# A minibinder against PorD, side chain by side chain

The surface we are looking at is a patch of short helices and loops, where hydrophobic side chains lie among cysteines and charged residues. It belongs to PorD, a subunit of pyruvate synthase from Methanothermobacter thermautotrophicus. Our binder has 71 residues in three helices.

Target sequence: MESLGATVKKPGSTVKNKTGSWRTFKPVLDKDKCIDCDNCILFCPEGCINREHEIDYDYCKGCGICAEKCPVKAIKMEREK

Starting binder: SNMMMKKKIKAKIREVRKKLKKSKLSKKKKELYEEILNFKEVFADKYAKEGDIEKMERLYDNIDLMMEMIQ

In silico complex, binder last:
């Protein structure tokens, strides 16, 4: 939830949520929509997506870049619970 | 060793840029790969300042993967 407009000003802050674990988001890839363009693999700053488009959540920071750069929106950011 | 790893990453990025320039990829694809390389360069500087060798190693491997994908 990003409707709190005053909260986005954090220099040096990662894109991980700031309100604890319930705000942690993870990318979930829908292989039915995937066109194998590899944008997510190449753009991931952590390098945590393999050639089979499987995301290693041990390294993923939840930055959302892979979802942003996916041309077919096959990746959705889902809240971890 | 942070400075040595940063130099290795920047050299690899330069190698990828040279291969990209010679590649038969479309103009649109070359522009996409240049955007990716610009991201990698920014993160190489960031991780070097943080002293995060593990992230720098993963970054290097990811750039090396780009080298294999460009034909």
């Amino acid at each position: 939830m990003e409707s709190l407009g005053a909260t986005v000003k954090k220099p040096g802050s990662t894109v991980k949520n700031k309100t604890g674990s319930w705000r942690t988001f993870k990318p979930v890839l829908d292989k039915d929509k995937c066109i194998d363009c590899d944008n997510c693999i190449l753009f991931c700053p952590e390098g945590c997506i393999n050639r089979e488009h499987e995301i290693d959540y041990d390294y993923c920071k939840g930055c959302g870049i892979c979802a942003e750069k996916c041309p077919v929106k096959a990746i959705k950011m889902e809240r971890e619970k | 060793s942070n400075m040595m790893m940063k130099k290795k990453i920047k050299a690899k990025i330069r190698e990828v840029r040279k291969k990209l320039k010679k590649s038969k990829l479309s103009k649109k694809k070359k522009e996409l790969y240049e955007e990716i390389l610009n991201f990698k360069e920014v993160f190489a500087d960031k991780y070097a300042k943080e002293g995060d060798i593990e992230k720098m190693e993963r970054l290097y491997d990811n750039i090396d993967l780009m080298m294999e994908m460009i034909q």

Every structure and binding outcome here is a computer prediction, based on how a model rates the interface, and none is measured. We compare each variant with the parent, the best design so far. Mutations are always in the binder.

## Helices 2 and 3 of the binder

The model cannot place the starting design on PorD with confidence, so its residues have no contacts we can name. We begin with E35W in helix 2 and N62F in helix 3, which trade polar side chains for aromatic ones. The variant underperforms in silico, and its placement is also uncertain.

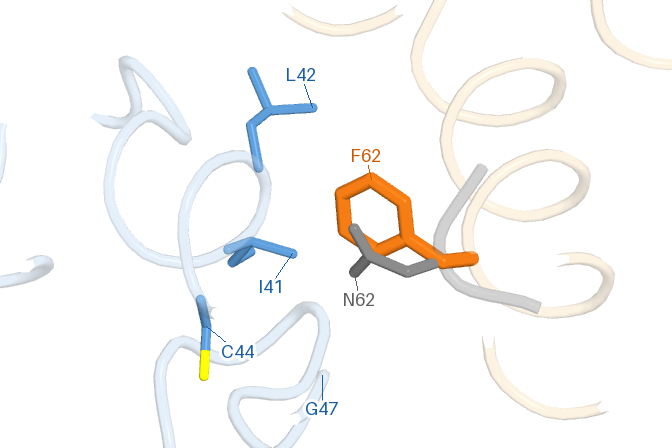
N62F beside target Ile41, Leu42, Cys44 and Gly47, with the old side chain gray, the new one orange and target residues blue. The close-ups each come from a single predicted structure, whose polar contacts are dashed; the description keeps to bonds found in a majority of the models.

Next, I36F and M66F put a phenyl ring on each of those helices in place of a hydrophobic chain. The pair is predicted to weaken binding, and no dependable interface appears.

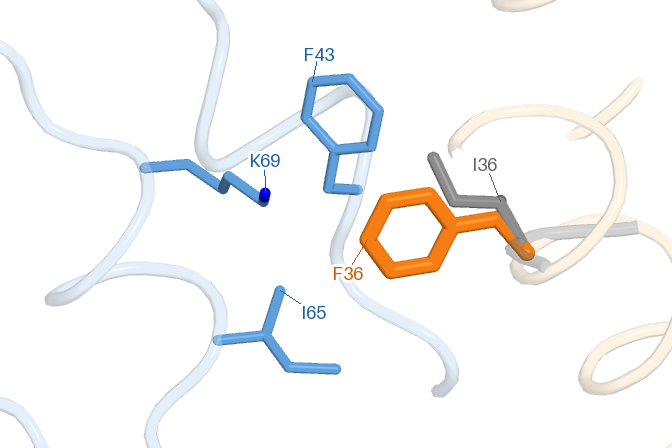
I36F with target Phe43, Ile65 and Lys69, the old binder overlaid on the new pose.

I36W with Y47V redistributes bulk along helix 2, adding a large ring at one position and removing a ring at another. This too underperforms the parent in silico, with no reliable contacts to tell us why.

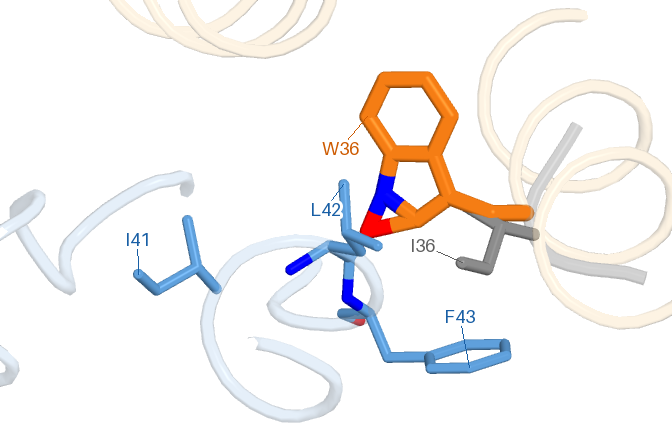
I36W near target Ile41, Leu42 and Phe43.

Now I36W comes with E68Y, which replaces an acid on helix 3 with tyrosine. Predicted binding weakens, and the binder's position remains unsettled.

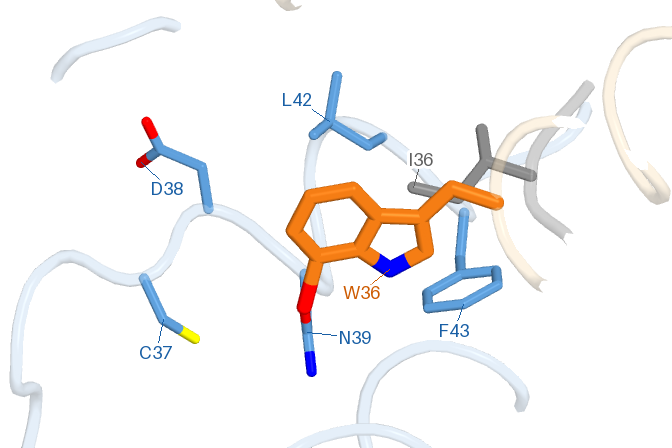
I36W with target Cys37, Asp38, Asn39, Leu42 and Phe43.

I36A with Y47W shifts bulk the other way, shrinking position 36 and enlarging position 47. In silico the variant underperforms, again without a trustworthy docking.

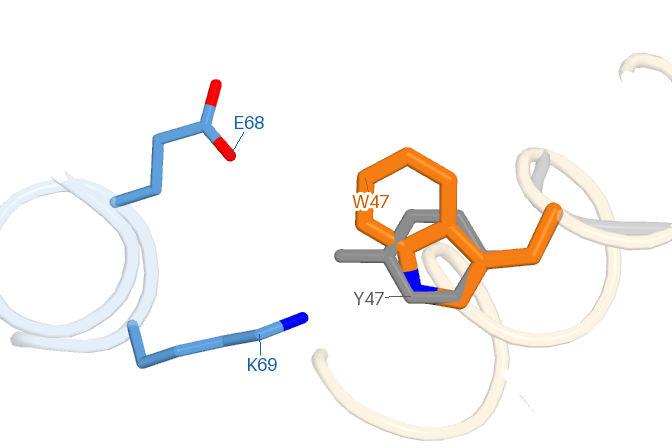
Y47W with target Glu68 and Lys69, the old binder overlaid on the new pose.

F43W enlarges a ring on helix 2, while R58F exchanges a positive charge on helix 3 for a ring. The prediction is weaker binding. The complex is too uncertain to interpret, and the starting design is still the parent.

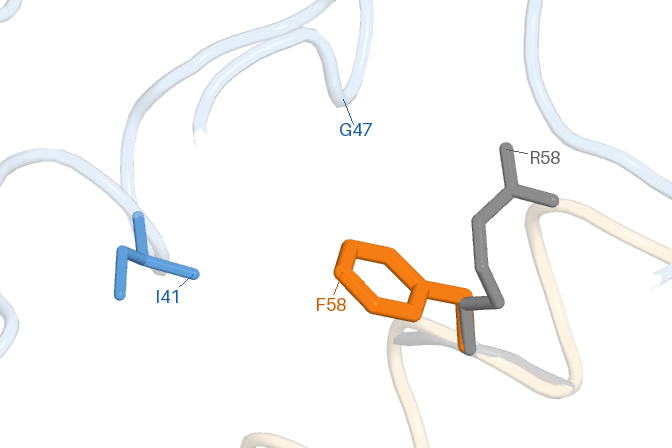
R58F with target Ile41 and Gly47, the old binder overlaid on the new pose.

Now take I36A with K55R, which keeps a positive charge on helix 3 but spreads it over a guanidinium group. This variant outperforms the parent in silico, and both mutations are carried forward.

We now have an interface to read. Binder Ala36 nestles against target Leu42 and Phe43. Binder Arg55 forms a salt bridge with target Glu46, although it also lies near the positive charge of target Lys61. A plausible reading is that a small side chain lets helix 2 approach the hydrophobic pair while arginine secures the acidic loop. But remember that I36A did not help alongside Y47W, so we cannot credit alanine alone.

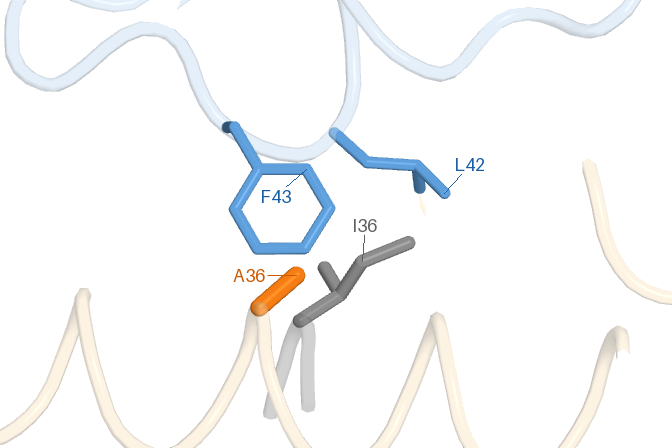
I36A with target Leu42 and Phe43.

## Around the target's Leu42 and Phe43

On this parent we try K7A and F39Y. Binder Lys7, in helix 1, has no lasting contact with PorD, while Phe39, in helix 2, rests against target Phe43. Predicted binding is about the same, so the parent stays. Ala7 makes no steady contact either, and Tyr39 keeps the aromatic partner, suggesting that either ring can serve. Elsewhere, binder Leu32 loses touch with target Leu42, and binder Met69 with target Ile41.

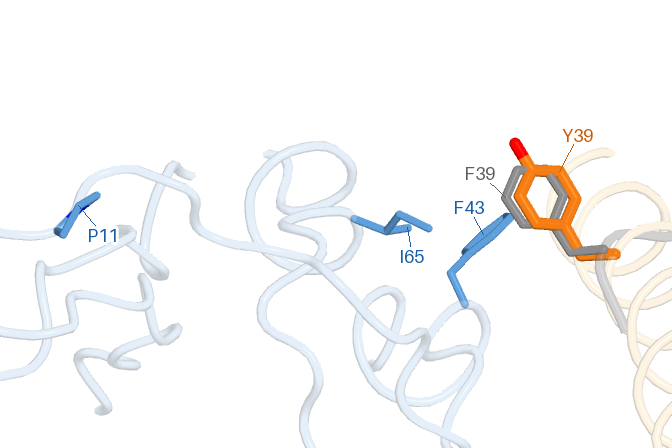
F39Y with target Pro11, Phe43 and Ile65.

K6R changes another helix 1 residue without a steady partner, and A36G removes the methyl group that meets target Leu42 and Phe43. The variant matches the parent in silico and is set aside. Gly36 only grazes that pair, and the losses include the salt bridge from binder Glu35 to target Lys69. However, binder Lys40 gains packing against target Leu42 and hydrogen bonds to the backbone of target Ile41 and Cys44. Gains and losses may roughly cancel.

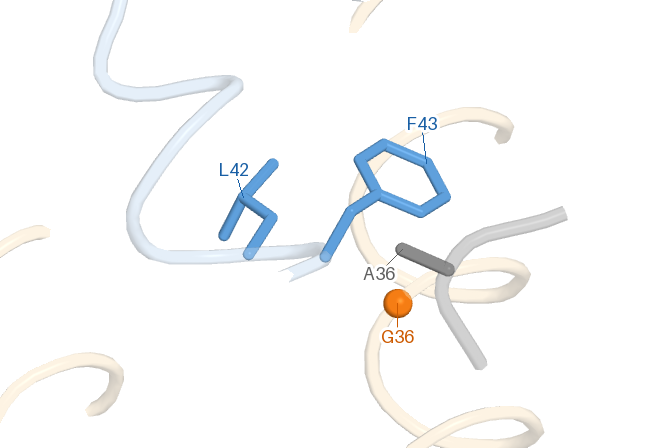
A36G with target Leu42 and Phe43.

Consider E35W with L65E. Binder Glu35 lies against target Phe43 and pairs with target Lys69, while Leu65, on helix 3, leans on target Arg51. Together the mutations are predicted to weaken binding.

Trp35 touches the same partners but cannot form a salt bridge. Glu65 hardly reaches Arg51, despite their opposite charges. Helix 3 also loses other contacts, including the salt bridge from binder Arg58 to target Glu46. Lost charge pairs and looser packing probably contribute, though we cannot divide the blame between the mutations.

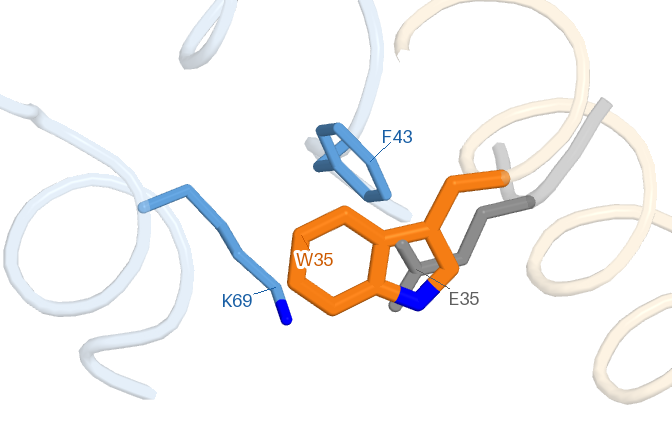
E35W with target Phe43 and Lys69.

The next variant combines K29R and F39Y, both in helix 2. Binder Lys29 donates a hydrogen bond to the backbone of target Cys37, and Phe39 contacts target Phe43. The prediction hardly moves, and we keep the parent. Arg29 retains the backbone bond and adds a hydrogen bond to target Asn39. Tyr39, however, leaves Phe43 and merely brushes target Ile65, and binder Tyr47 loses its bond to the backbone of target Pro45. Those losses may offset the gain.

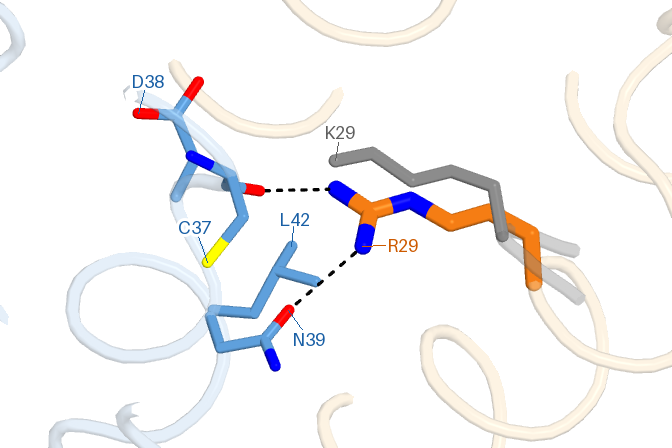
K29R with target Cys37, Asp38, Asn39 and Leu42.

Staying on helix 2, Y33I replaces a ring that sits against target Leu42, and K46S shortens a lysine with no steady target contact. This variant underperforms in silico by a wide margin, and the model no longer docks it reliably. Isoleucine is shorter than tyrosine and branches near the backbone, so it may fail to cover Leu42. Serine could also destabilize the helix, and this pair cannot separate the two effects.

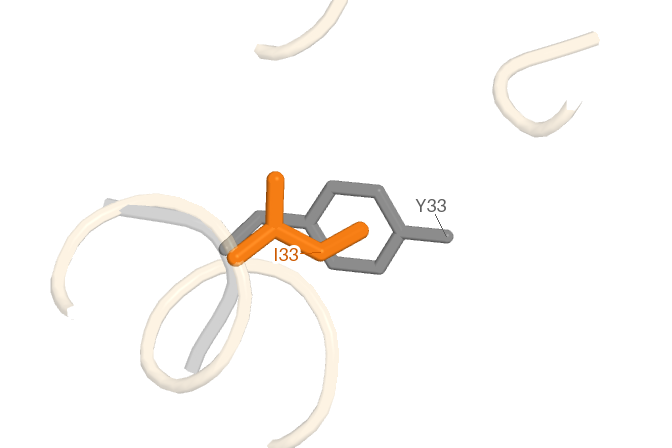
Y33I, with the old binder overlaid on the new pose and no target residue close enough to draw.

## The target's loop at Pro45 and Glu46

Now we make F43Y and K46M. The binder's own Phe43, in helix 2, lies against target Pro45, while binder Lys46 has no regular partner. The pair is predicted to strengthen binding, and this variant becomes the parent.

Tyr43 stays on Pro45, a familiar pairing of an aromatic face with a proline ring. Met46 makes no steady target contact, but binder Arg55 is no longer close to target Lys61. Less repulsion between positive charges may be the benefit, although either mutation could be responsible.

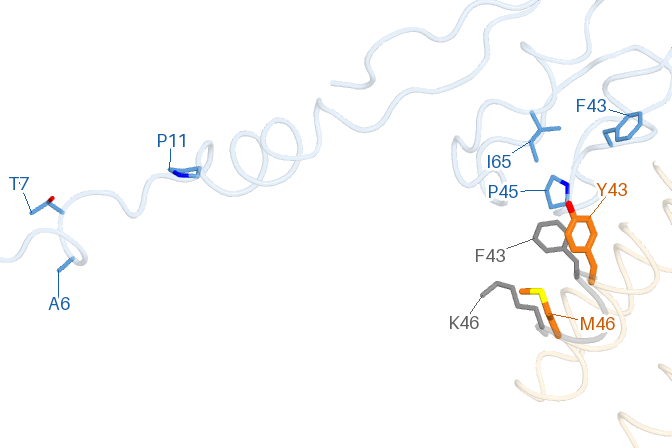
F43Y and K46M with target residues including Pro11, Phe43, Pro45 and Ile65.

M46K then restores the lysine, together with K22S in helix 1. Neither old residue holds a contact with PorD. The result underperforms in silico, so we retain Met46.

Neither new residue engages the target, yet the interface shifts. Binder Arg55 is again near target Lys61, and binder Arg58 loses its salt bridge to target Glu46. Binder Lys29 and Phe39 lose contacts too, though new hydrogen bonds form to target Glu46 and Gly47. This fits an indirect cost of lysine at position 46, but K22S may also matter.

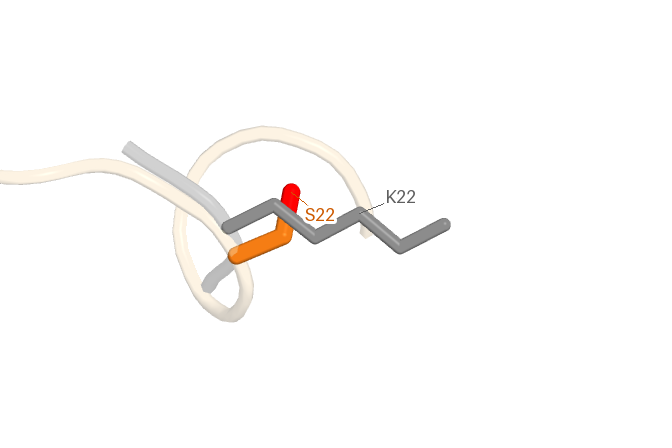
K22S, with no target residue close enough to draw.

## The rim at the target's Asn39 and Tyr59

K29R returns, this time with N38S. Binder Lys29 bonds to the backbone of target Cys37, and Asn38, also in helix 2, has no steady partner on PorD. The variant slightly outperforms the parent in silico and takes its place.

Arg29 again holds the Cys37 backbone while reaching target Asn39, and Ser38 makes no lasting contact. Arginine's branched head can donate hydrogen bonds in several directions, which may suit this polar edge. Still, the same bonds brought no net gain alongside F39Y, so any benefit seems small or dependent on context, and N38S may contribute.

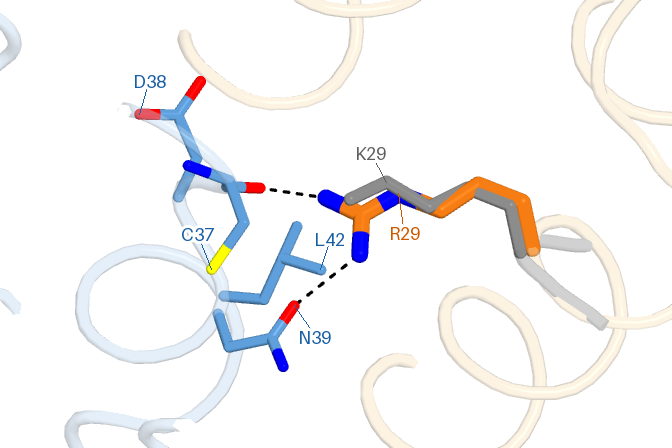
K29R beside target Cys37, Asp38, Asn39 and Leu42.

F39Y now comes with E54H. Binder Phe39 meets target Phe43, and Glu54, on helix 3, forms a hydrogen bond with target Tyr59. Predicted binding is essentially unchanged, and the parent stands. Tyr39 keeps its aromatic partner, His54 finds no steady contact, and binder Arg58 loses its salt bridge to target Glu46. The contacts do not explain why these losses cost so little.

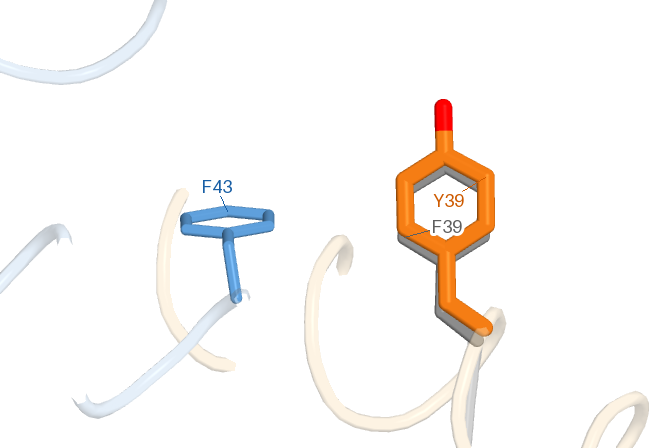
F39Y with target Phe43.

Y33W enlarges the ring that touches target Leu42, while E54H again replaces the acid bonded to target Tyr59. In silico this variant is about level with the parent, and it is not carried forward. Trp33 still covers Leu42, consistent with a preference for an aromatic side chain here. His54 again lacks a partner, and binder Leu65 slips off target Ile41. Both E54H variants suggest that the bond to Tyr59 is dispensable.

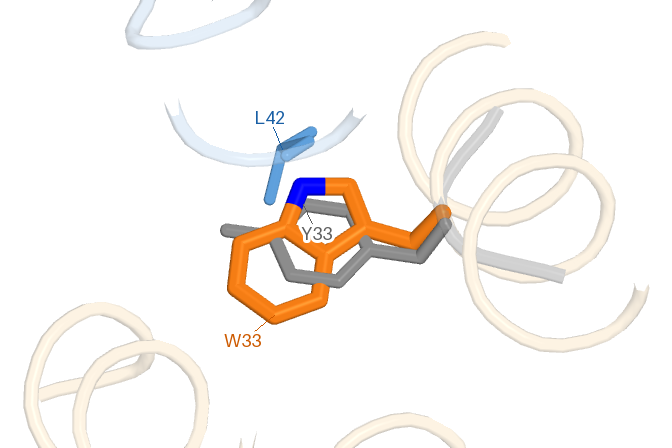
Y33W with target Leu42.

## The whole interface

The best design carries K29R, I36A, N38S, F43Y, K46M and K55R. It far outperforms the starting design in silico, and the model is moderately confident in its interface.

Final binder: SNMMMKKKIKAKIREVRKKLKKSKLSKKRKELYEEALSFKEVYADMYAKEGDIERMERLYDNIDLMMEMIQ

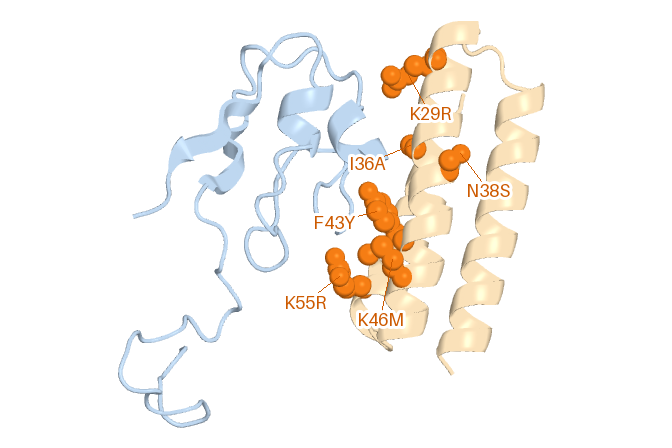
The final complex, with the target pale blue, the binder pale orange and side chains that differ from the start as orange spheres.

So what does PorD want from a binder? The predictions favor a hydrophobic cradle for its Leu42 and Phe43, built from helices 2 and 3. Binder Ala36 touches both. Binder Tyr33, Met66 and Met69 surround Leu42, while binder Leu32, Glu35 and Phe39 flank Phe43. The favored designs keep position 36 small, with alanine or glycine, and have aromatic rings at 33 and 39. A further ring at binder position 43 covers target Pro45, and binder Leu65 lies against target Ile41 and Arg51.

Around that center, the predictions favor complementary polar groups: binder Glu35 for target Lys69, binder Arg55 and Arg58 for target Glu46, and, more tentatively, binder Arg29 for target Cys37 and Asn39. Binder Lys40, Tyr47 and Asn62 supply hydrogen bonds to the target's backbone, and neutral methionine appears preferable to lysine at binder position 46.

Because the mutations come in pairs, the warnings are inferences. The predictions argue against large rings at binder position 36, against losing the ring at 33, and against trading the acid at 35 and the leucine at 65 for tryptophan and glutamate. They favor a close fit bordered by matching charges over simply adding aromatic bulk.